# Notes on a nanobody against the mannitol repressor

Target, the mannitol repressor from Xanthomonadales (possibly one domain of it): MRGQQVYPGHPDAYAHFAQFEDAFRTESDRGVAVLSMCVIEELLNERISNIVGTHSPEMVKVLAPPGRWSVLADAATMLGLLSPAERDDLKVLIKIRNWFAHKAMESLAFDHADVIDHLSRLKIYERFQVNGPAPINPRERFLNGVAAIYLIICMRDGVPPFEQQSDLHMSAT

Starting binder, a 114-residue nanobody: QVQLVESGGGLVQAGGSLRLSCAASGSISSSIMVGWYRQAPGKQRELVAAITPFIGPYYADSVKGRFTLSRDNAKNTVYLQMNSLKPEDTAVYYCNVVQRRNYWGQGTQVTVSS

Folding the sequences together gives this model.
Amino acid sequence: MRGQQVYPGHPDAYAHFAQFEDAFRTESDRGVAVLSMCVIEELLNERISNIVGTHSPEMVKVLAPPGRWSVLADAATMLGLLSPAERDDLKVLIKIRNWFAHKAMESLAFDHADVIDHLSRLKIYERFQVNGPAPINPRERFLNGVAAIYLIICMRDGVPPFEQQSDLHMSAT
Amino acid sequence: QVQLVESGGGLVQAGGSLRLSCAASGSISSSIMVGWYRQAPGKQRELVAAITPFIGPYYADSVKGRFTLSRDNAKNTVYLQMNSLKPEDTAVYYCNVVQRRNYWGQGTQVTVSS
């Protein structure tokens, strides 16, 4: 049973995660990888524009050039939207997205050995797995990684720019 | 544009219970995180309990087994049931809803007397 998570007394906690995965339920593994990362790109573009855009529209083009994921990840970190470790996790997700995007002639799936190898480098679950196991299913691991990055960026809404961030931890206070 | 209003705080004796409620002005069913923070005087705000996209709700070690987080999407409301209250639970409790933006309530005071 894919995506099962135990949520004591909270029928809607599973629904929230399931709604994110449900939006992609019928997508191929390639479609999921590419489209879910578009969600991250749109969020980062919005945050960067909010920080710099009204005073320097040209800086937005430098910090968030279309299709330049490595530049975008580094800009997000410089602006305090991600910690260096969170940026490294984002770069792993980017590599998986690119693996799917650039292999036009193959039947592609998250259980491919190359994708499993990339997924093995994610550290973000160690910071968010206080009450249960990480997903075994590679597609779910990828989507939960995307959700974690999304949550981290959302939680830093309103944080002053240009401050280097420490990693977010569910158990840290 | 979600507004959050907490209620249910107050003064209670140690060992007592309170139930905090957080009414949202809009749907919370799509929230990536909902939960409660608290801030005691002179201390940093700390996460108390949260529903996240990950396995199981989060609870701070200091409240595990005593506090229960719940959500009613039909009423757009988040609850915190606080049992076996201790003086160290005294704080302002803030409702937090994370969607695309990070939304906070105004806070509700909880005071636990010895």
């Amino acid at each position: 049973m894919r995506g099962q998570q135990v949520y004591p007394g909270h029928p809607d906690a599973y629904a929230h995660f399931a709604q994110f995965e449900d939006a992609f339920r019928t997508e191929s593994d390639r479609g999921v990888a590419v489209l879910s990362m578009c969600v991250i790109e749109e969020l980062l573009n919005e945050r960067i524009s909010n920080i710099v855009g009204t005073h320097s529209p040209e800086m937005v083009k430098v910090l968030a050039p279309p299709g330049r994921w490595s530049v975008l990840a580094d800009a997000a970190t410089m602006l305090g939207l991600l910690s260096p470790a969170e940026r490294d996790d984002l770069k792993v997700l980017i590599k998986i997205r690119n693996w799917f995007a650039h292999k036009a002639m193959e039947s592609l799936a998250f259980d491919h050995a190359d994708v499993i190898d990339h997924l093995s480098r994610l550290k973000i679950y160690e910071r968010f797995q206080v009450n249960g196991p990480a997903p075994i299913n590679p597609r779910e691991r990828f989507l939960n990684g995307v959700a974690a990055i999304y949550l981290i960026i959302c939680m830093r809404d309103g944080v002053p720019p240009f401050e280097q961030q420490s990693d977010l931890h569910m158990s840290a206070t | 544009q979600v507004q959050l209003v907490e209620s249910g705080g107050g003064l209670v004796q140690a060992g007592g219970s309170l139930r905090l409620s957080c009414a949202a002005s809009g749907s919370i069913s799509s929230s990536i995180m909902v939960g409660w923070y608290r801030q005691a005087p002179g201390k940093q705000r700390e996460l108390v309990a949260a529903i996240t996209p990950f396995i199981g709700p989060y609870y701070a070690d200091s409240v595990k087994g005593r506090f229960t987080l719940s959500r009613d999407n039909a009423k757009n409301t988040v609850y915190l049931q606080m049992n076996s209250l201790k003086p160290e639970d005294t704080a302002v409790y803030y409702c937090n809803v994370v969607q695309r933006r990070n939304y906070w309530g105004q806070g509700t005071q909880v005071t636990v007397s010895s």

## The site at the outset

Residues were numbered sequentially along each chain, not by an antibody scheme. Structures and outcomes alike were computed, not measured: each effect came from comparing how a structure prediction model rated the interfaces.

In the starting model, the binder's CDR1 and CDR3 met a largely greasy helical surface on the target, including A147, Y150, L151, C154 and M155. CDR2 lay across the target's Y7, H10, A13 and M170. At the edge, the binder's R100 formed a salt bridge with the target's E46, and R101 formed one with D157. This design was the first incumbent.

## CDR1 and CDR3 over the helical surface

Candidate 1 carried two replacements, M33G in CDR1 and N102A in CDR3. If both were made, binding to the target would probably be badly compromised. In the incumbent, M33 lay against the target's L151, while N102 touched M155, its side chain hydrogen-bonding to that residue's backbone. The model could not place the variant with confidence, so no new contacts could be read. One likely reason is that neither small side chain could replace what was removed. The incumbent stood.

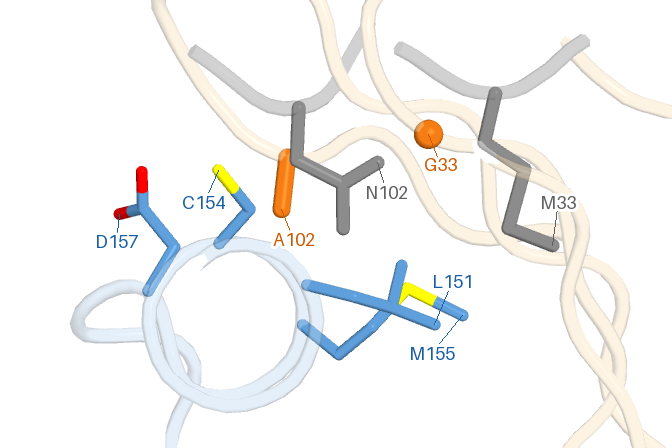
Close-up of M33G and N102A, with the old side chains gray, the new ones orange and the target's residues, L151, C154, M155 and D157, blue. Dashes in these pictures mark polar contacts in a single prediction; a bond that most other predictions lack is treated as absent in the text.

Candidate 2 paired I55L in CDR2 with V98L in CDR3. Together they were predicted to weaken binding greatly. I55 had made only slight contact with the target's Q5, N131 and P133, whereas V98 sat snugly against L151, C154 and M155. The variant's placement was again uncertain. Leucine is bulkier than valine and may have crowded that spot, though the pair was not separated. The incumbent was kept.

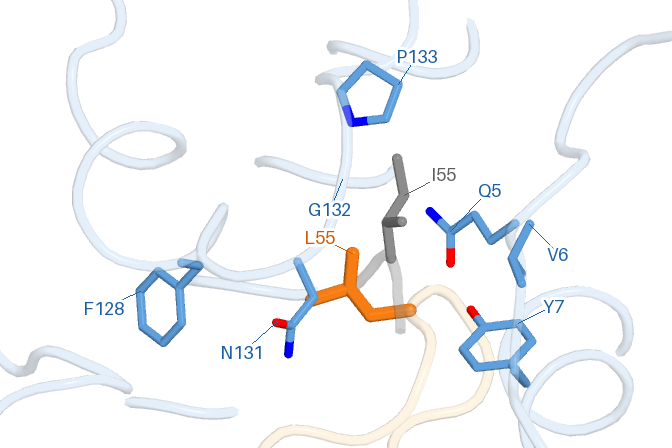
Close-up of I55L, laid onto the earlier design's pose, near the target's N131, G132 and P133.

## CDR1 and CDR2 along the target's first segment

Candidate 3 joined S29E in CDR1 to I51T in CDR2. Carrying both, the binder was probably much weaker than the incumbent. S29 had only brushed the target's H16 and Q19, while I51 rested against H10 and A13. No trustworthy arrangement emerged for the new side chains. Threonine is more polar than isoleucine, which may have suited the contact with A13 less well. The incumbent was unchanged.

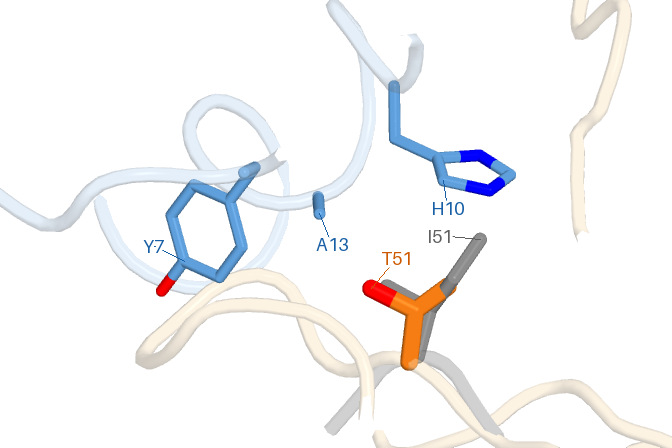
Close-up of I51T, laid onto the earlier design's pose, near the target's Y7, H10 and A13.

Candidate 4 combined S30T in CDR1 with T52P in CDR2. In the event of both, affinity for the target would be expected to fall sharply. S30 had offered a backbone hydrogen bond to the target's H16, and T52 had touched M170. The model gave no dependable view of either replacement. Proline is rigid, so it may have disturbed the CDR2 loop; the contacts alone could not settle this. The incumbent remained in place.

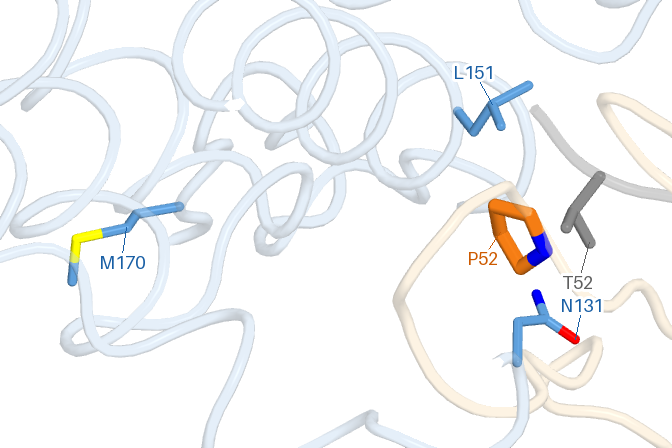
Close-up of T52P, near the target's N131, L151 and M170.

Candidate 5 carried I51G and Y58D, both in CDR2. So, the I51G and Y58D variant versus the incumbent: the variant was predicted to bind far more weakly. I51 had covered the target's H10 and A13, and Y58 had covered M170 and S171. The variant had no reliable pose. Glycine has no side chain to cover anything, and aspartate puts a charge where an aromatic ring had met M170, a probable mismatch. The incumbent held.

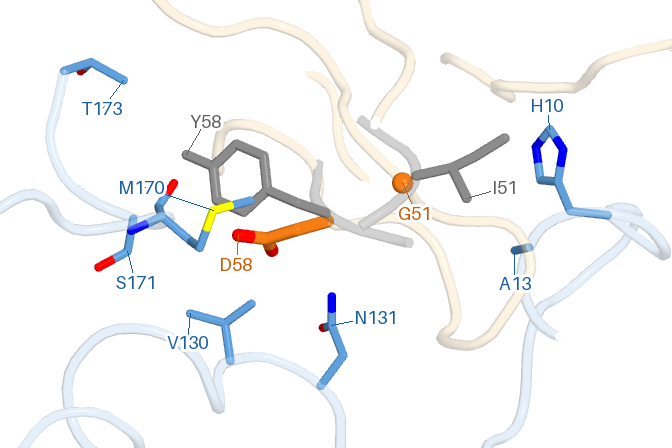
Close-up of I51G and Y58D, laid onto the earlier design's pose, near the target's H10, A13, M170 and S171.

Candidate 6 returned to CDR1 and CDR3 with M33A and N102A. Carrying them, the binder was predicted to bind far worse than the incumbent. The contacts at stake were those of candidate 1: M33 with the target's L151, and N102 with M155 and D157. The modelled placement was not dependable here either. Alanine at 33 keeps a little more bulk than glycine, yet probably still too little to stand in for methionine. N102A was common to both failures but was never tried alone. The incumbent stayed.

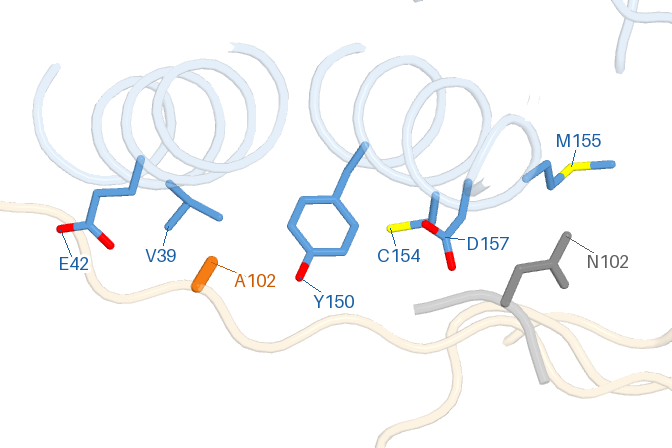
Close-up of N102A, laid onto the earlier design's pose, near the target's C154, M155 and D157.

Candidate 7 carried S29Y in CDR1 and I51L in CDR2. If both were made, binding would probably be improved. Y29 now lay against the target's A18, where the serine had made only glancing contact with H16 and Q19. L51 shifted from H10 and A13 to D12. Elsewhere, the binder's I32 reached the target's F17, and Y37's side chain hydrogen-bonded to the backbone of A172. Tyrosine's larger aromatic side chain probably covered more of the target, but the two replacements were not tested apart. Both were carried into the new incumbent.

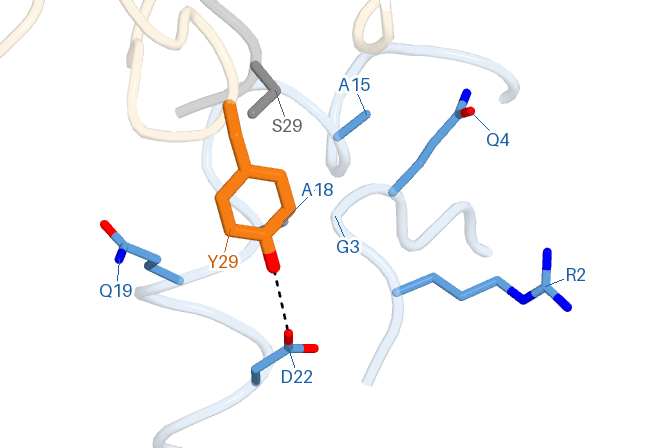
Close-up of S29Y, near the target's A15, A18, Q19 and D22.

## The middle of CDR2 and its neighbors

Candidate 8 placed T52V and I55V in CDR2. The pair was predicted to weaken binding greatly. T52 had been in contact with the target's M170, and I55 had grazed N131 and P133. With no confident placement, the contacts did not explain the size of the loss. Valine is shorter than isoleucine, so reduced reach at 55 is one possibility. The incumbent was retained.

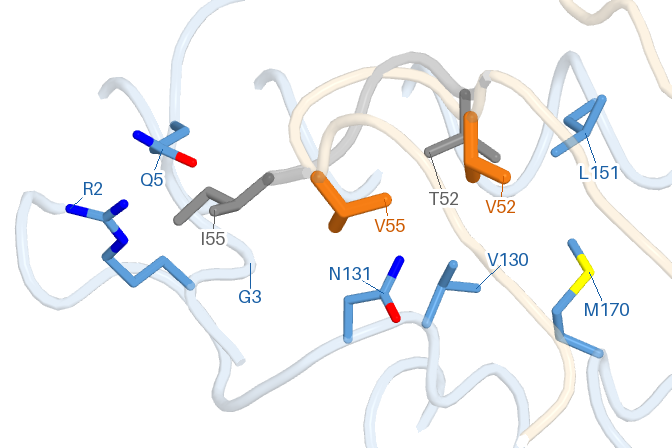
Close-up of T52V and I55V, near the target's V130, N131, L151 and M170.

Candidate 9 carried V34L in CDR1 and F54K in CDR2. With both, the binder was probably weaker than the incumbent, by a plain margin. F54 had covered the target's F128, V130, N144, A148 and M170. K54 instead touched F17 and formed a salt bridge with E21, while L34, at a position without steady target contact before, met Y7. The whole pose moved. The new charge pair probably did not repay the loss of the broad, mostly nonpolar contact. The incumbent was kept.

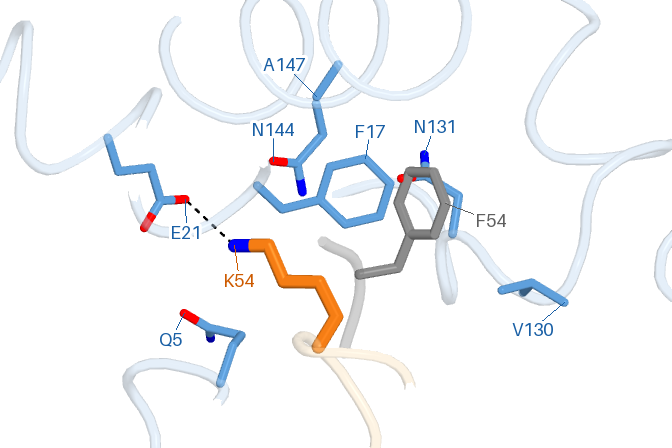
Close-up of F54K, near the target's F17, E21, V130 and N144.

Candidate 10 joined L51I to Y58D, both in CDR2. In the event of both, affinity would be expected to drop sharply. L51 had met the target's D12, and Y58 had met N131 and M170. Neither new side chain could be placed reliably. As isoleucine had occupied position 51 in the starting design, the charged aspartate is the likelier problem, though L51I was not tested alone. The incumbent was left alone.

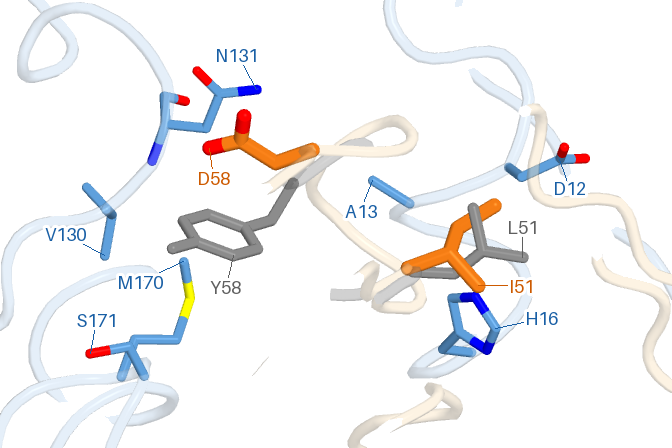
Close-up of L51I and Y58D, laid onto the earlier design's pose, near the target's D12, N131 and M170.

Candidate 11 carried Y29S and V34S, both in CDR1. So, this variant versus the incumbent: it was predicted to bind far more weakly. Y29S gave up the tyrosine that had rested on the target's A18, while V34 had no steady target contact to lose. The model's placement was unsure. Serine is much smaller than tyrosine and probably left A18 uncovered; any share due to V34S could not be read from contacts. The incumbent carried on.

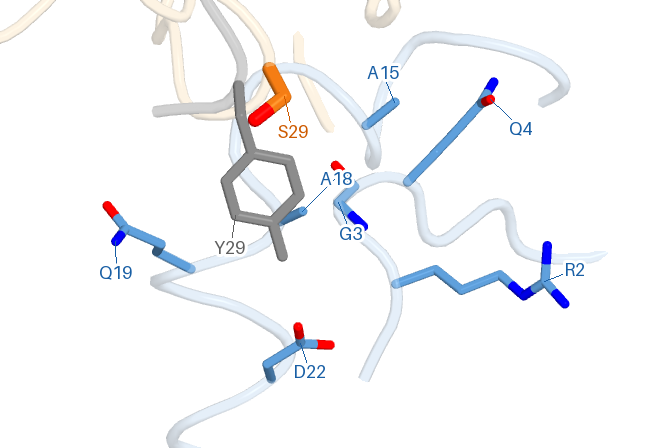
Close-up of Y29S, laid onto the earlier design's pose, near the target's A15, A18, Q19 and D22.

Candidate 12 combined F54S in CDR2 with N102S in CDR3. Carrying them, the binder was predicted to bind far worse than the incumbent. F54 had spread over the target's F128, V130, N144, A148 and M170; N102 had engaged M155 and D157. The variant's pose could not be trusted. Serine is small and polar, so it probably could not replace phenylalanine's cover. The effect of N102S was not isolated. The incumbent stood again.

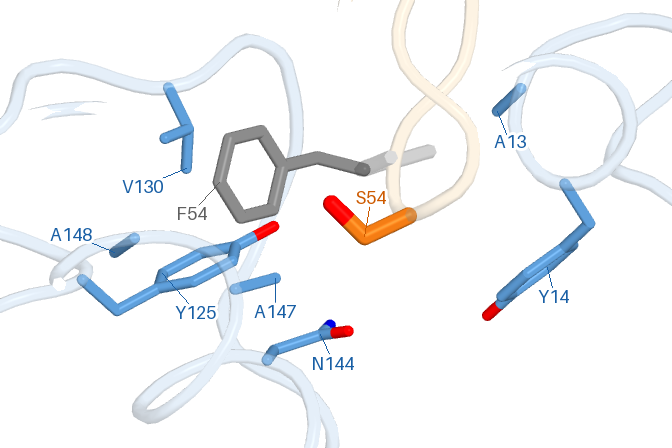
Close-up of F54S, laid onto the earlier design's pose, near the target's V130, N144, A147 and A148.

Candidate 13 placed T52I and I55M in CDR2. If both were made, binding would probably be improved. I52 met the target's L151 in place of M170, and M55 rested on V130 and N144, where I55 had made only light contact with N131 and P133. The pose shifted: Y29 gained a backbone-to-backbone hydrogen bond with Q19 and contact with D22, while Y37 lost its bond to A172. Both new side chains are nonpolar and have more reach than the old ones, which probably helped. Both joined the incumbent, with neither credited alone.

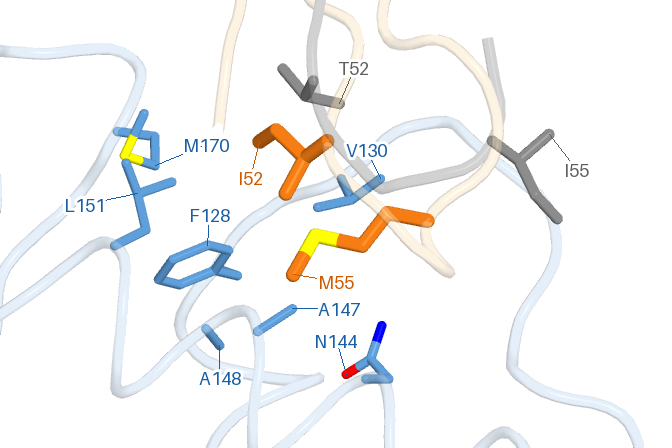
Close-up of T52I and I55M, near the target's V130, N144, L151 and M170.

## CDR2 with its CDR1 and CDR3 supports

Candidate 14 carried I52L and F54I in CDR2. The pair was predicted to weaken binding greatly. I52's contact with the target's L151 thinned to light touches on V130, L151 and M170. F54 had met F20, E21, L143 and N144, with a backbone hydrogen bond to E21; I54 kept E21 and N144, added A147, and lost that bond. Y29 also lost its hold on Q19 and D22. Isoleucine is smaller than phenylalanine and lacks its ring, so it probably gave poorer cover. The incumbent was unchanged.

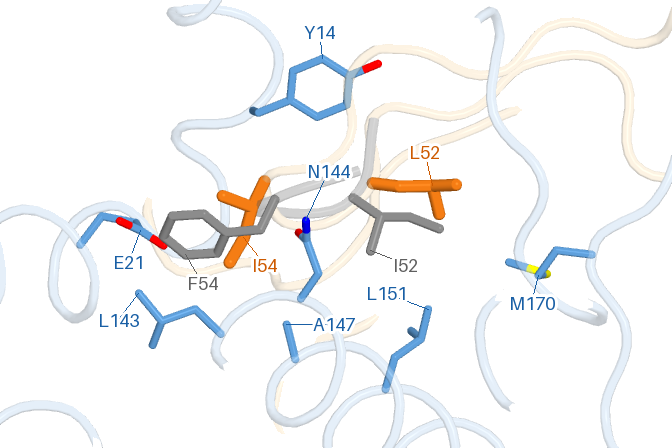
Close-up of I52L and F54I, near the target's E21, L143, N144 and L151.

Candidate 15 paired Y29K in CDR1 with Y58W in CDR2. Carrying them, the binder was probably much weaker than the incumbent. Y29 had touched the target's A18, Q19 and D22 and hydrogen-bonded to Q19 and D22; K29 held nothing steadily. W58 moved from V130 and N131 to M170. Lysine's charge might have suited D22 on paper, but without an aromatic ring it probably could not replace tyrosine's contact. The incumbent was kept.

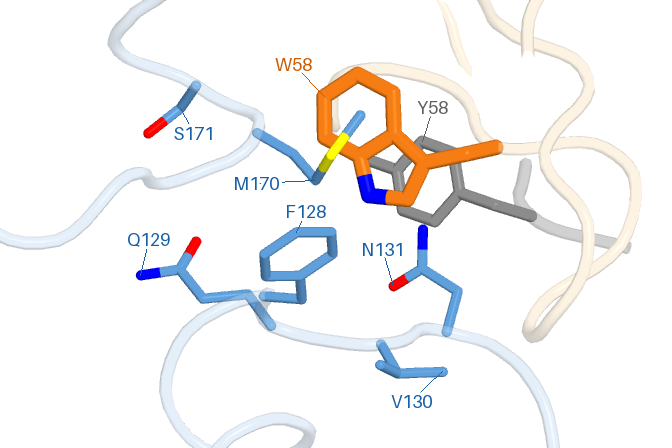
Close-up of Y58W, near the target's V130, N131, M170 and S171.

Candidate 16 carried I52V and Y59N in CDR2. In the event of both, affinity would be expected to decrease, plainly but not drastically. V52 only skimmed the target's A13, Y14 and L151, and position 59 lost its backbone hydrogen bond to N131. F54 gained F128 and A147, but Y29 let go of A18, Q19 and D22's hydrogen bond. Valine is shorter than isoleucine, which probably loosened the contact with L151. The incumbent remained.

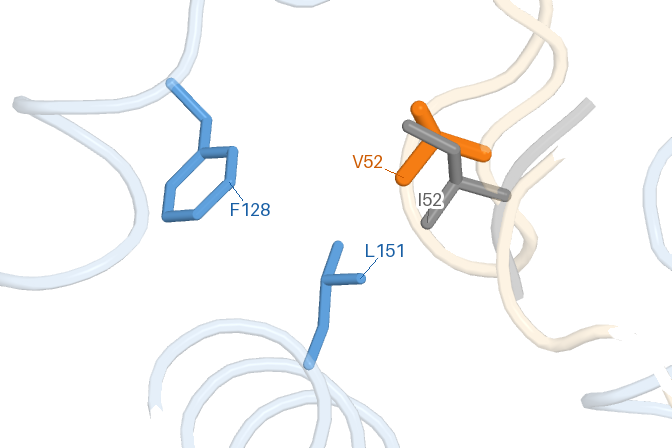
Close-up of I52V, near the target's F128 and L151.

Candidate 17 joined Y58F in CDR2 to V98F in CDR3. So, this variant versus the incumbent: it was predicted to bind far more weakly. Y58 had met the target's V130 and N131, and V98 had met L151, C154 and M155. No firm pose was found. Phenylalanine is much larger than valine and probably crowded position 98; the contacts did not show what Y58F contributed. The incumbent held its place.

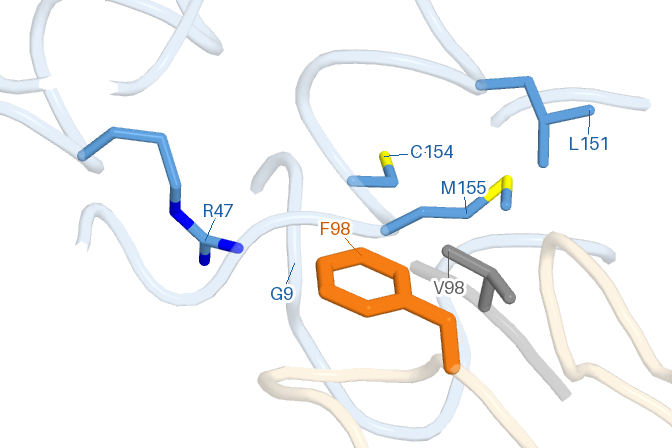
Close-up of V98F, near the target's L151, C154 and M155.

Candidate 18 carried Y29S in CDR1 and M55I in CDR2. With both, the binder was predicted to bind far worse than the incumbent. Y29 had held the target's A18, Q19 and D22, and M55 had held V130 and N144. The new placement was unreliable. Both replacements shortened side chains that had been making contact, a probable cause of the loss. The incumbent was not displaced.

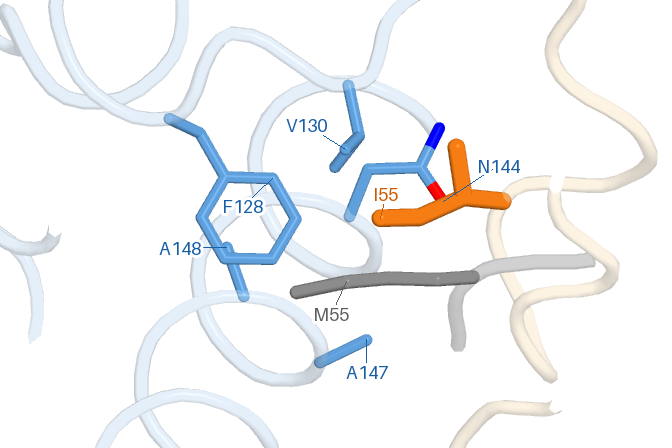
Close-up of M55I, near the target's F128, V130, N144 and A147.

## The complete interface

The best design overall was therefore candidate 13, carrying S29Y, I51L, T52I and I55M. It was predicted to be far better than the starting binder, with a confidently modelled interface.

Final binder: QVQLVESGGGLVQAGGSLRLSCAASGSIYSSIMVGWYRQAPGKQRELVAALIPFMGPYYADSVKGRFTLSRDNAKNTVYLQMNSLKPEDTAVYYCNVVQRRNYWGQGTQVTVSS

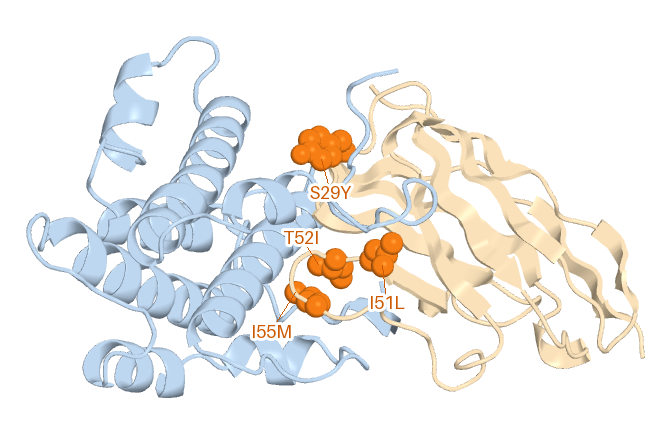
The whole final complex, with the target pale blue, the binder pale orange and the side chains that differ from the start shown as orange spheres.

## What this target wants from a binder

The predictions favor broad, mostly nonpolar cover from CDR1 and CDR2, anchored by CDR3. Nearly every lesson comes from paired replacements, so each names a suspect, not a proven cause.

At 29, they favor tyrosine over the target's A18, Q19 and D22; serine, glutamate and lysine all appeared in losing pairs. At 33, methionine is the safer choice near L151, since glycine and alanine both fared badly alongside N102A.

In CDR2, position 51 accepted isoleucine or leucine, while glycine and threonine sat in failures. Isoleucine at 52 suits L151 better than the valine or leucine tried there, and proline also did poorly. F54 merits keeping: lysine, serine and isoleucine all coincided with losses, even when lysine gained a salt bridge. Methionine at 55 reaches V130 and N144. Y58 is best left as tyrosine; aspartate failed in two settings, and tryptophan and phenylalanine did no better.

In CDR3, a compact valine at 98 fits beside L151, C154 and M155, where leucine and phenylalanine were probably too large. N102 is worth retaining, as alanine and serine both accompanied large losses. R100 and R101 kept their salt bridges with E46 and D157 from start to finish; they were never varied, so their importance is only inferred.

Above all, the predictions advise against trimming side chains that cover the greasy surface, placing charge there, or forcing extra bulk into the snug spot at V98.